The target is a DUF6504 domain-containing protein from Chloroflexota.

Target sequence: MRKKTYDEPIEVQKKRFGYFPQTFLWRGRRYDVHAVERCWTVSRGRLRRRVQRLCFRVRCAEGTFDLYQDLVGNTWHLEKVLTR

Starting nanobody, numbered sequentially along the chain: QVQLVETGGGLVQPGGSLRLSCTASGFTLSEYNMNWVRQAPGKGLEWLSGIFGAGGITYYVDSVKGRFTISRDNAKNTLYLQMNSLQPDDTAVYFCARAVFIFNPGGITADYWGQGTQVTVSS

The predicted pose of the binder on its target:
């Protein structure tokens, strides 16, 4: 699996169940999420009490991406592109 | 060896409350994203709520926000769903699920499911 790391803004346009990314816009292109394969959190602070990011590994026709929601600023980002 | 066992279902009147429990064995519950999913008669699976990460951040589908509360007791390795203000549309088999995988379009899968517990809301 090849990985390339970014930290670029995206716009999540649709969510399934109000939570799982379903459609997002990155660099002017629309991506349809075929599956949310993994979710996890990134936390900081003592005893990891402050969740900073909610992260999603999503599979699209174009490849697999790691996305996250920054919970402090309520902004969405693409962190990694994972190819086959 | 991984098992999830749901209990606490039953018959309640509209407006009533129930608390579902899901006892996990064979793994440490707090190390996984844990979820509640339901299936109404003749319907597909509906994801309801999840509790994620060591910090236990919670999420809910809009239709249950404010009525349902997910929680866990790590010492008992048990996941809970407190359901308040129940209505007939909440009638379903409720499943505890580990590490759900969401298809769009399509269904929901998970690496482990419980057997489910029936909740019936009827006058």
């Amino acid at each position: 699996m090849r990985k390339k790391t970014y930290d670029e803004p995206i716009e999540v346009q649709k969510k399934r169940f109000g939570y799982f990314p379903q459609t997002f816009l990155w660099r002017g292109r629309r991506y349809d999420v075929h599956a949310v394969e993994r979710c996890w959190t990134v936390s900081r602070g003592r005893l990891r009490r402050r969740v900073q990011r909610l992260c999603f590994r999503v599979r699209c026709a174009e490849g697999t991406f790691d996305l996250y929601q920054d919970l402090v600023g309520n902004t969405w980002h693409l962190e990694k592109v994972l190819t086959r | 060896q991984v098992q999830l066992v749901e209990t606490g279902g039953g018959l309640v009147q509209p407006g009533g409350s129930l608390r579902l429990s899901c006892t996990a064995s064979g793994f440490t519950l707090s190390e996984y994203n844990m979820n509640w999913v339901r299936q109404a008669p003749g319907k597909g699976l509906e994801w309801l709520s999840g509790i994620f990460g060591a910090g236990g951040i919670t999420y809910y589908v809009d239709s249950v926000k404010g009525r349902f509360t997910i929680s866990r007791d790590n010492a008992k390795n048990t996941l809970y769903l407190q359901m308040n203000s129940l209505q007939p549309d909440d009638t379903a088999v409720y499943f505890c699920a580990r590490a759900v995988f969401i298809f769009n379009p399509g269904g929901i899968t998970a690496d482990y499911w419980g057997q489910g517990t029936q909740v019936t809301v009827s006058s």

All structures and changes in binding described here are predictions, not measurements.

## F101I and F103I

The first variant makes two substitutions in the binder's CDR3 loop, F101I and F103I, and predicted binding is stronger. Phe101 lies against the target's Ala35 and Glu37, whereas Ile101 meets only Glu37. Ile103 also gives up contact with Ala35 but keeps a backbone hydrogen bond to the target's Arg16. Nearby, the binder's Asn104 leaves target Gln22, and its Gly106 loses a hydrogen bond to Arg16.

These losses do not explain the improvement, though smaller aliphatic side chains may fit the loop more comfortably than aromatic rings. The pair goes forward as the working design.

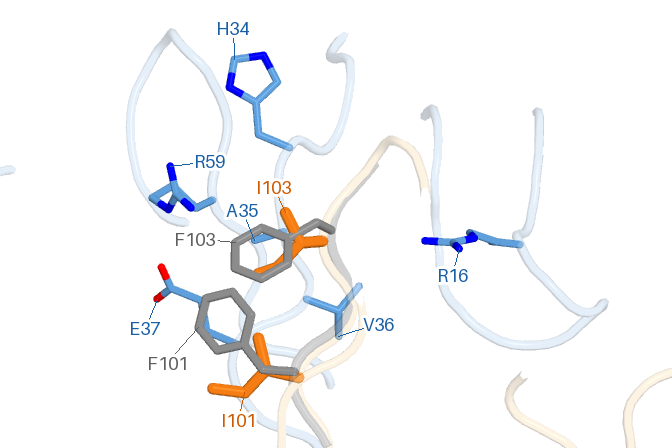
F101I and F103I near target Arg16, Ala35 and Glu37, with old side chains in gray, new ones in orange and target residues in blue. These views use one predicted model apiece and draw its polar contacts as dashes; a bond that most other predictions lack is treated as absent in the text.

## Y59M

In CDR2, Y59M is expected to enhance affinity. Methionine touches the same target residues as tyrosine, Tyr19 and Leu54, while new hydrogen bonds run from the backbones of binder Tyr60 and Gly107 to target Tyr19 and Arg16, respectively. A flexible, nonpolar side chain may let the neighboring backbone settle closer than a rigid ring allows. Met59 is kept.

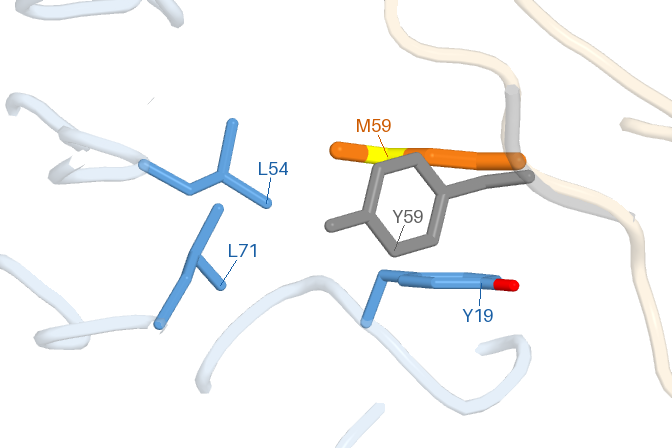
Y59M beside the target's Tyr19, Leu54 and Leu71.

## N33I, I101L and N104V

With N33I in CDR1 and I101L and N104V in CDR3, the modelled interface deteriorates sharply. Ile33 trades asparagine's hydrogen bond to the backbone of target Cys39 for a packing contact, and Leu101 still meets target Glu37. Val104 touches target Gln22 and keeps its backbone pairing with His34, but cannot make asparagine's hydrogen bonds to the target's Arg16 and Val33.

The binder's Met59, Ile102 and Ile103 lose contacts too. The new packing may be too little to repay the lost hydrogen bonds, but no single substitution can be blamed. None is kept.

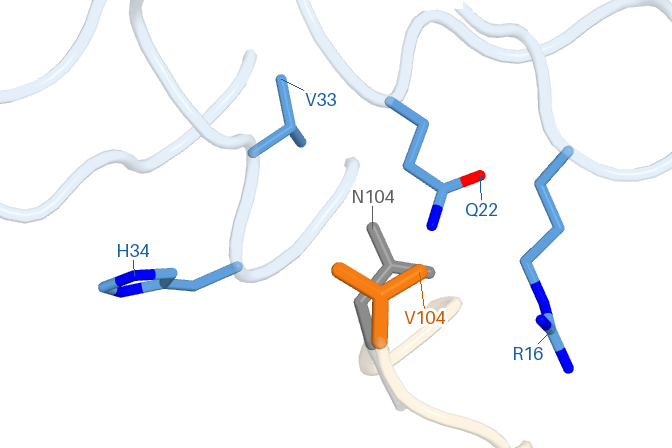
N104V among target residues Arg16, Gln22, Val33 and His34.

## I102G, I103P and N104S

Combining I102G, I103P and N104S makes predicted binding much weaker. In the working design, this stretch forms backbone hydrogen bonds with the target's His34 and Val36, and Ile102 nestles among target Arg16, Phe17, Phe20 and Val36.

The variant cannot be placed reliably on the target, so its contacts are unknown. Glycine removes a hydrophobic anchor, proline constrains the backbone and serine shortens a polar side chain, any of which could unsettle the loop. The working design stands.

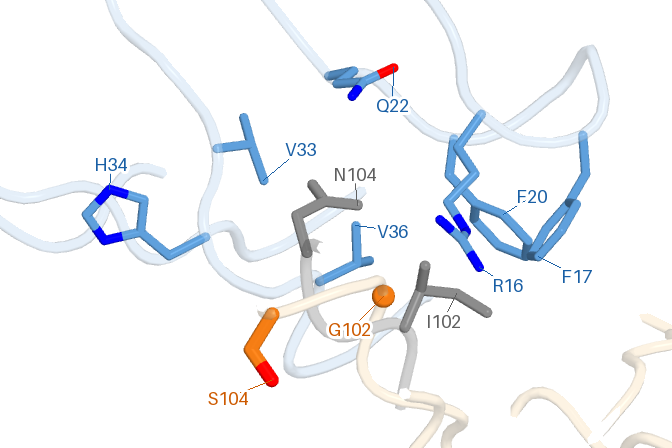
I102G and N104S, shown with target Arg16, Phe17, Phe20, His34 and Val36.

## V100L

The modelled interaction gets stronger with V100L. The binder's Val100 has no consistent contact with the target, while the longer leucine just reaches target Val36. Binder Gly106 regains its backbone hydrogen bond to target Arg16, although framework Val61 loses touch with target Phe17. With so faint a direct contact, the benefit may come from how leucine supports CDR3. Leu100 joins the working design.

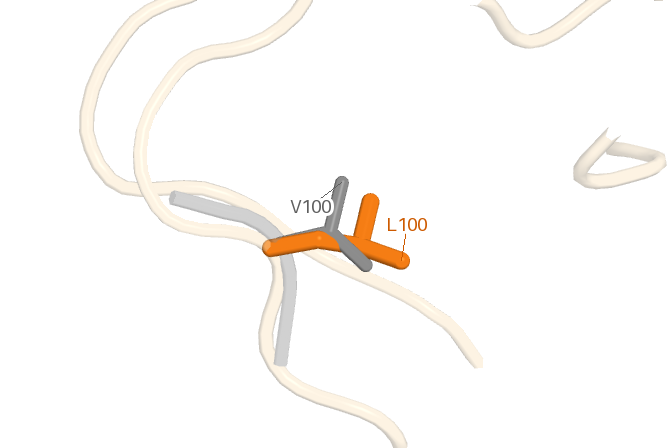
V100L on the binder, with no target residue near enough to be drawn.

## N33Y, A54D and N104I

This variant carries N33Y, A54D and N104I, and the modelled interface improves. Tyr33 exchanges a hydrogen bond for packing against the target's Phe20 and Cys39. Asp54 retains alanine's backbone hydrogen bond to target Thr41 and adds a bond to Ser43. Ile104 spreads across target Gln22, Val33 and His34, preserving the backbone pairing with His34.

The side-chain hydrogen bonds of binder Asn104 disappear, as do contacts from binder Ile102, Ile103 and Gly106 to target Arg16. Broader packing and the new bond plausibly outweigh these losses, though the credit cannot be divided. All three substitutions are carried forward.

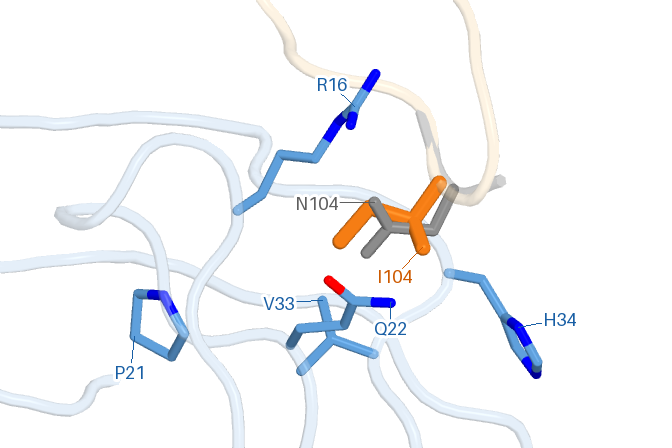
N104I with the target's Arg16, Gln22, Val33 and His34.

## D54N

D54N leaves predicted binding about the same. Like aspartate, asparagine hydrogen-bonds to target Ser43 while its backbone holds target Thr41, suggesting that the negative charge matters little here. The working design retains Asp54.

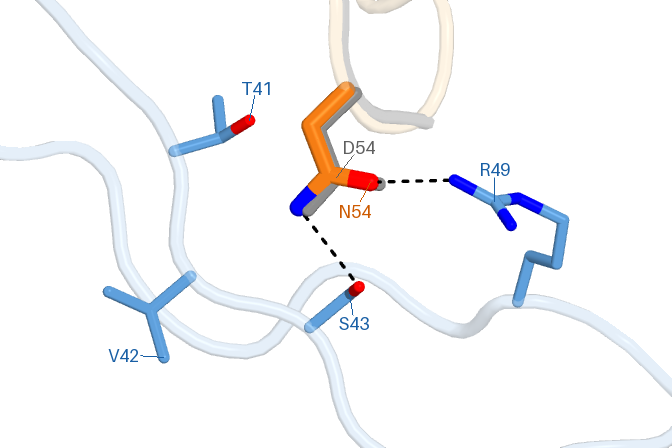
D54N near target Thr41, Ser43 and Arg49.

## G55I

At the next position in CDR2, G55I is expected to reduce affinity greatly. Gly55 only grazes the target's Val51. Isoleucine rests against both Val51 and Arg49 of the target, but the backbone hydrogen bond from binder Asp54 to target Thr41 is lost. Glycine can adopt backbone shapes that are costly for other residues, and the loop may need one to make that bond. Gly55 stays.

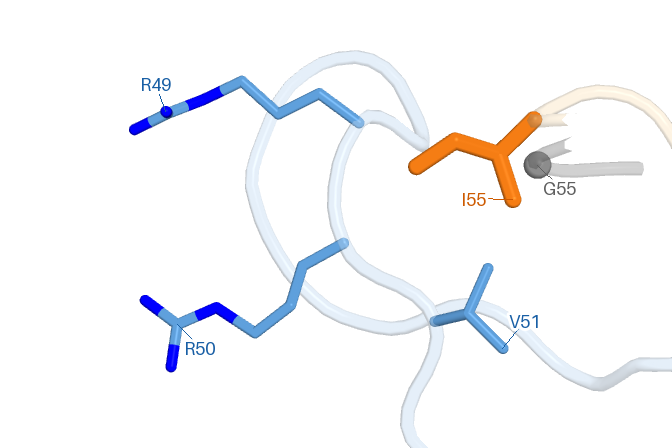
G55I alongside the target's Arg49, Arg50 and Val51.

## F52I, G55M and M59Y

Predicted binding is far weaker when F52I, G55M and M59Y are made together. The binder's Phe52 ordinarily covers target Cys39, Trp40, Thr41 and Leu54, and its Met59 now lies against target Tyr19 and Phe20.

No dependable arrangement of the new complex emerges. Isoleucine may cover less surface than the ring, but the variant also removes Gly55 and reverses the earlier gain at position 59, so the cause is unresolved. It is set aside.

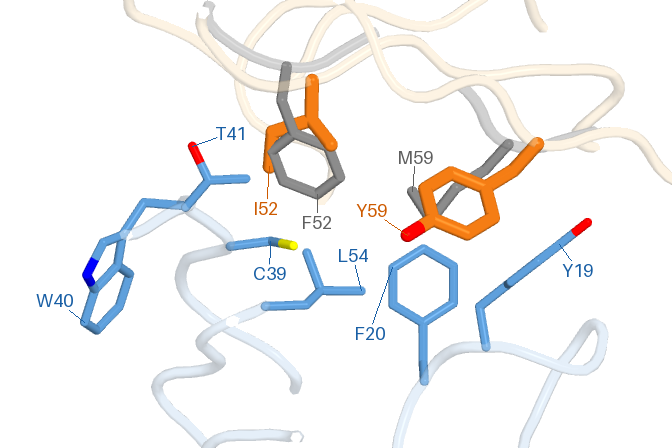
F52I and M59Y with target Tyr19, Phe20, Cys39, Trp40, Thr41 and Leu54.

## D54S

With D54S, the modelled interaction is essentially unchanged. Serine's hydroxyl maintains the hydrogen bond to target Ser43, and the backbone bond to target Thr41 survives. A small polar side chain seems sufficient here. Asp54 remains in the working design.

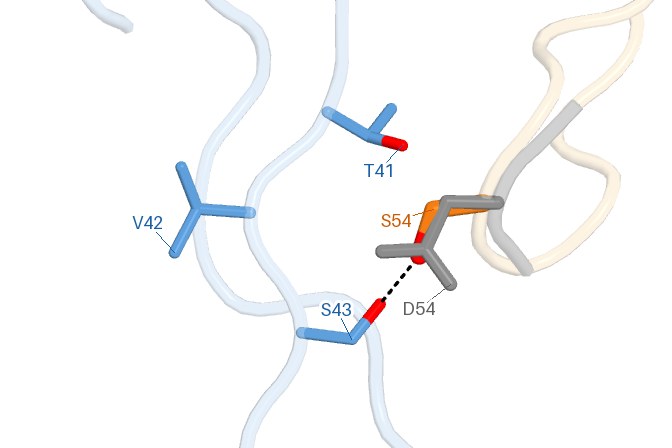
D54S next to the target's Thr41, Val42 and Ser43.

## M59V

The modelled interaction gets much weaker with M59V. Methionine spans the target's Tyr19 and Phe20, but valine reaches only Tyr19, and binder Tyr60 loses its backbone hydrogen bond to that residue. A new contact between binder Ile57 and target Leu54 evidently does not compensate. Being hydrophobic appears insufficient without methionine's length and flexibility, and Met59 is retained.

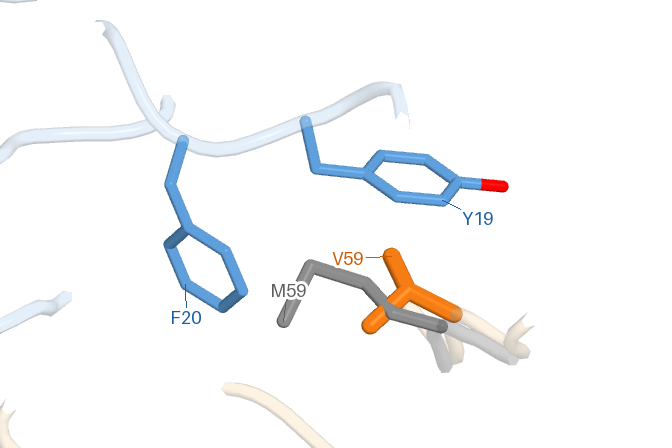
M59V beside target Tyr19 and Phe20.

## G55Q

G55Q weakens predicted binding. Glutamine does more at the interface than glycine, touching the target's Arg49 and Val51 and hydrogen-bonding to the backbone of its Arg48. Yet binder Asp54 again loses its backbone bond to target Thr41.

The added polar contact may explain why the setback is milder than with isoleucine, but both side chains seem to disturb the loop. The working design keeps glycine.

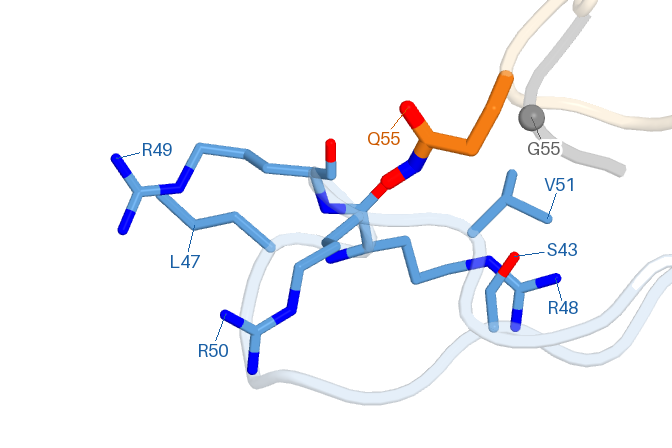
G55Q near the target's Ser43, Arg48, Arg49 and Val51.

## D54S, M59Y and I103N

Together, D54S, M59Y and I103N are expected to reduce affinity substantially. The binder's placement is too uncertain to assign new contacts. D54S is neutral alone, so suspicion falls on the other two. Tyr59 replaces methionine's fit against target Tyr19 and Phe20, and Asn103 puts a polar group where isoleucine brushes target His34 and Ala35. The variant is dropped.

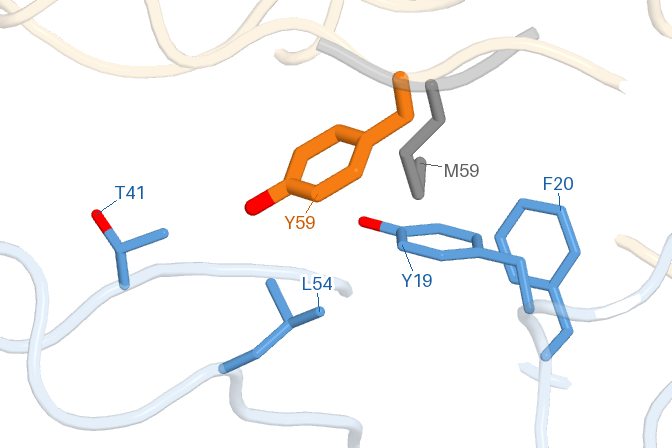
M59Y shown with target Tyr19, Phe20, Thr41 and Leu54.

## Y33H

The modelled interface deteriorates with Y33H. Histidine still contacts the target's Phe20 and Cys39, but the backbone hydrogen bond between binder Asp54 and target Thr41 disappears. The smaller, more polar ring may fill this site less well and let neighboring CDR2 shift. Tyr33 stays.

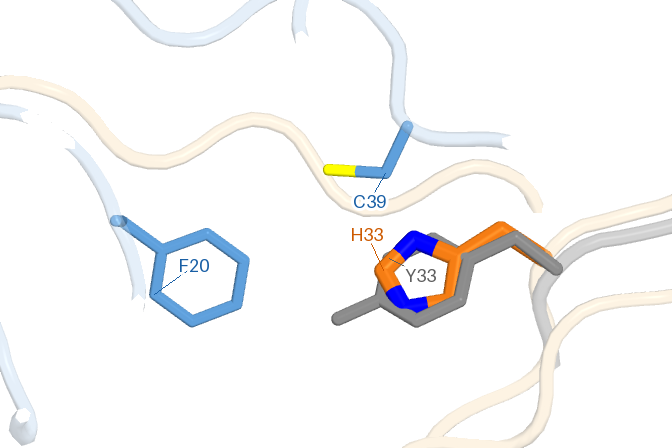
Y33H by the target's Phe20 and Cys39.

## L100R, I103N and I104V

For the CDR3 variant L100R, I103N and I104V, predicted binding is much weaker. Arg100 reaches the target's Glu37 but also brings its positive charge close to target Arg59. Asn103 hydrogen-bonds to target Gln22 and takes over the backbone pairing with His34, while Val104 leaves isoleucine's site and only skims target Arg16.

Binder Ile101 and Ile102 lose target Glu37 and Phe20, respectively, and binder Asp54 bonds to target Thr41 through its side chain instead of its backbone. Charge repulsion and a slipped loop are both plausible causes. The working design is unchanged.

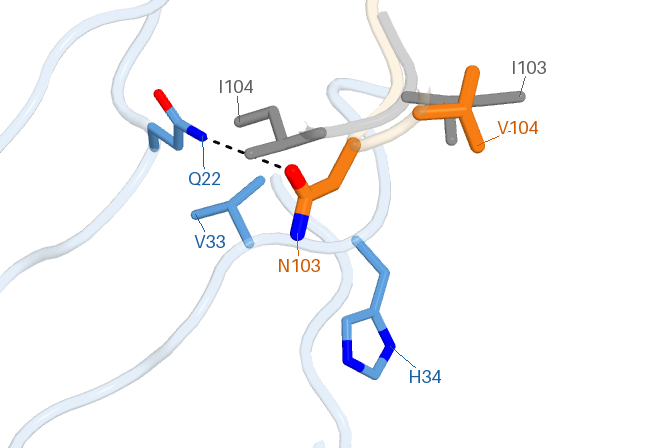
I103N and I104V near target Gln22, Val33 and His34, with the old binder laid onto the new pose.

## M59D

A large drop in affinity is expected from M59D. The model offers no trustworthy pose, so new contacts cannot be read. Aspartate is short, charged and costly to remove from water, which probably makes it a poor replacement for methionine against the rings of target Tyr19 and Phe20. Met59 is kept.

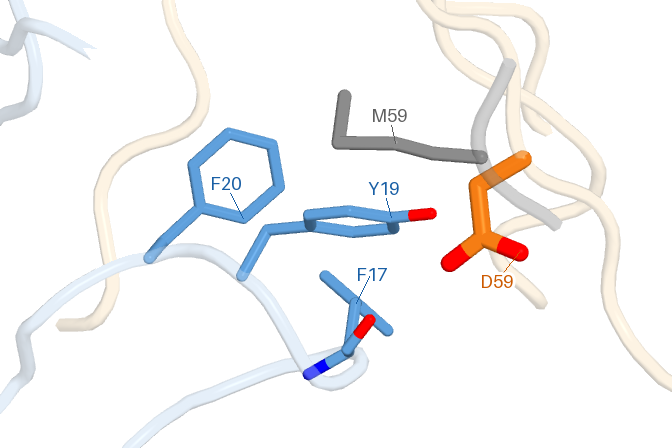
M59D with the target's Phe17, Tyr19 and Phe20.

## Y33W

Predicted binding holds about level with Y33W. Tryptophan meets target Phe20 and Cys39 as tyrosine does, and binder Met59 picks up a contact with target Leu54. The site seems to accept either large aromatic side chain, with no clear reward for extra bulk. Tyr33 remains.

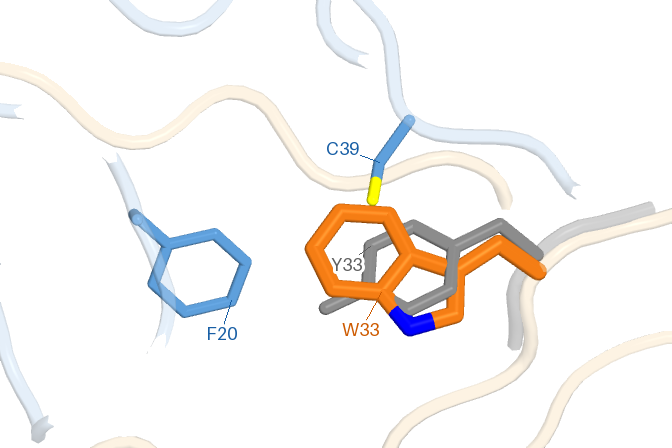
Y33W alongside target Phe20 and Cys39.

## The resulting design

The best design overall carries N33Y, A54D, Y59M, V100L, F101I, F103I and N104I. Its predicted binding is much stronger than the starting nanobody's, and its interface is modelled with confidence.

Final sequence: QVQLVETGGGLVQPGGSLRLSCTASGFTLSEYYMNWVRQAPGKGLEWLSGIFGDGGITMYVDSVKGRFTISRDNAKNTLYLQMNSLQPDDTAVYFCARALIIIIPGGITADYWGQGTQVTVSS

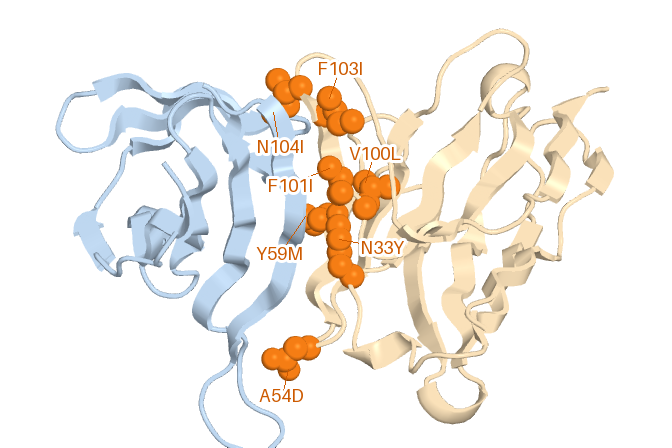
The whole final complex, with the target in pale blue, the binder in pale orange and side chains that differ from the start as orange spheres.

## What this target wants

The predictions favor hydrophobic cover over the target's aromatic Phe17, Tyr19 and Phe20, supplied by the binder's Tyr33, Trp47, Met59 and Ile102. Position 59 does best with long, flexible methionine, ahead of tyrosine, valine or aspartate. Position 33 prefers tyrosine or tryptophan to histidine.

In CDR3, the favored design pairs the backbones of Ile102 and Ile104 with the target's Val36 and His34. Leucine at binder position 100 helps on its own, whereas the isoleucines at 101, 103 and 104 are supported only as parts of combinations. In CDR2, Phe52 covers the target strand around Trp40, and aspartate, asparagine or serine at position 54 bonds to target Thr41 and Ser43, with glycine preferred at binder position 55.

The models argue against bulk at binder position 55, short side chains at 59 and, less certainly, arginine at 100 or changes that disturb the backbone pairing of 102 through 104. In these predictions, extra contacts are a poor trade when they cost the backbone hydrogen bond to the target's Thr41.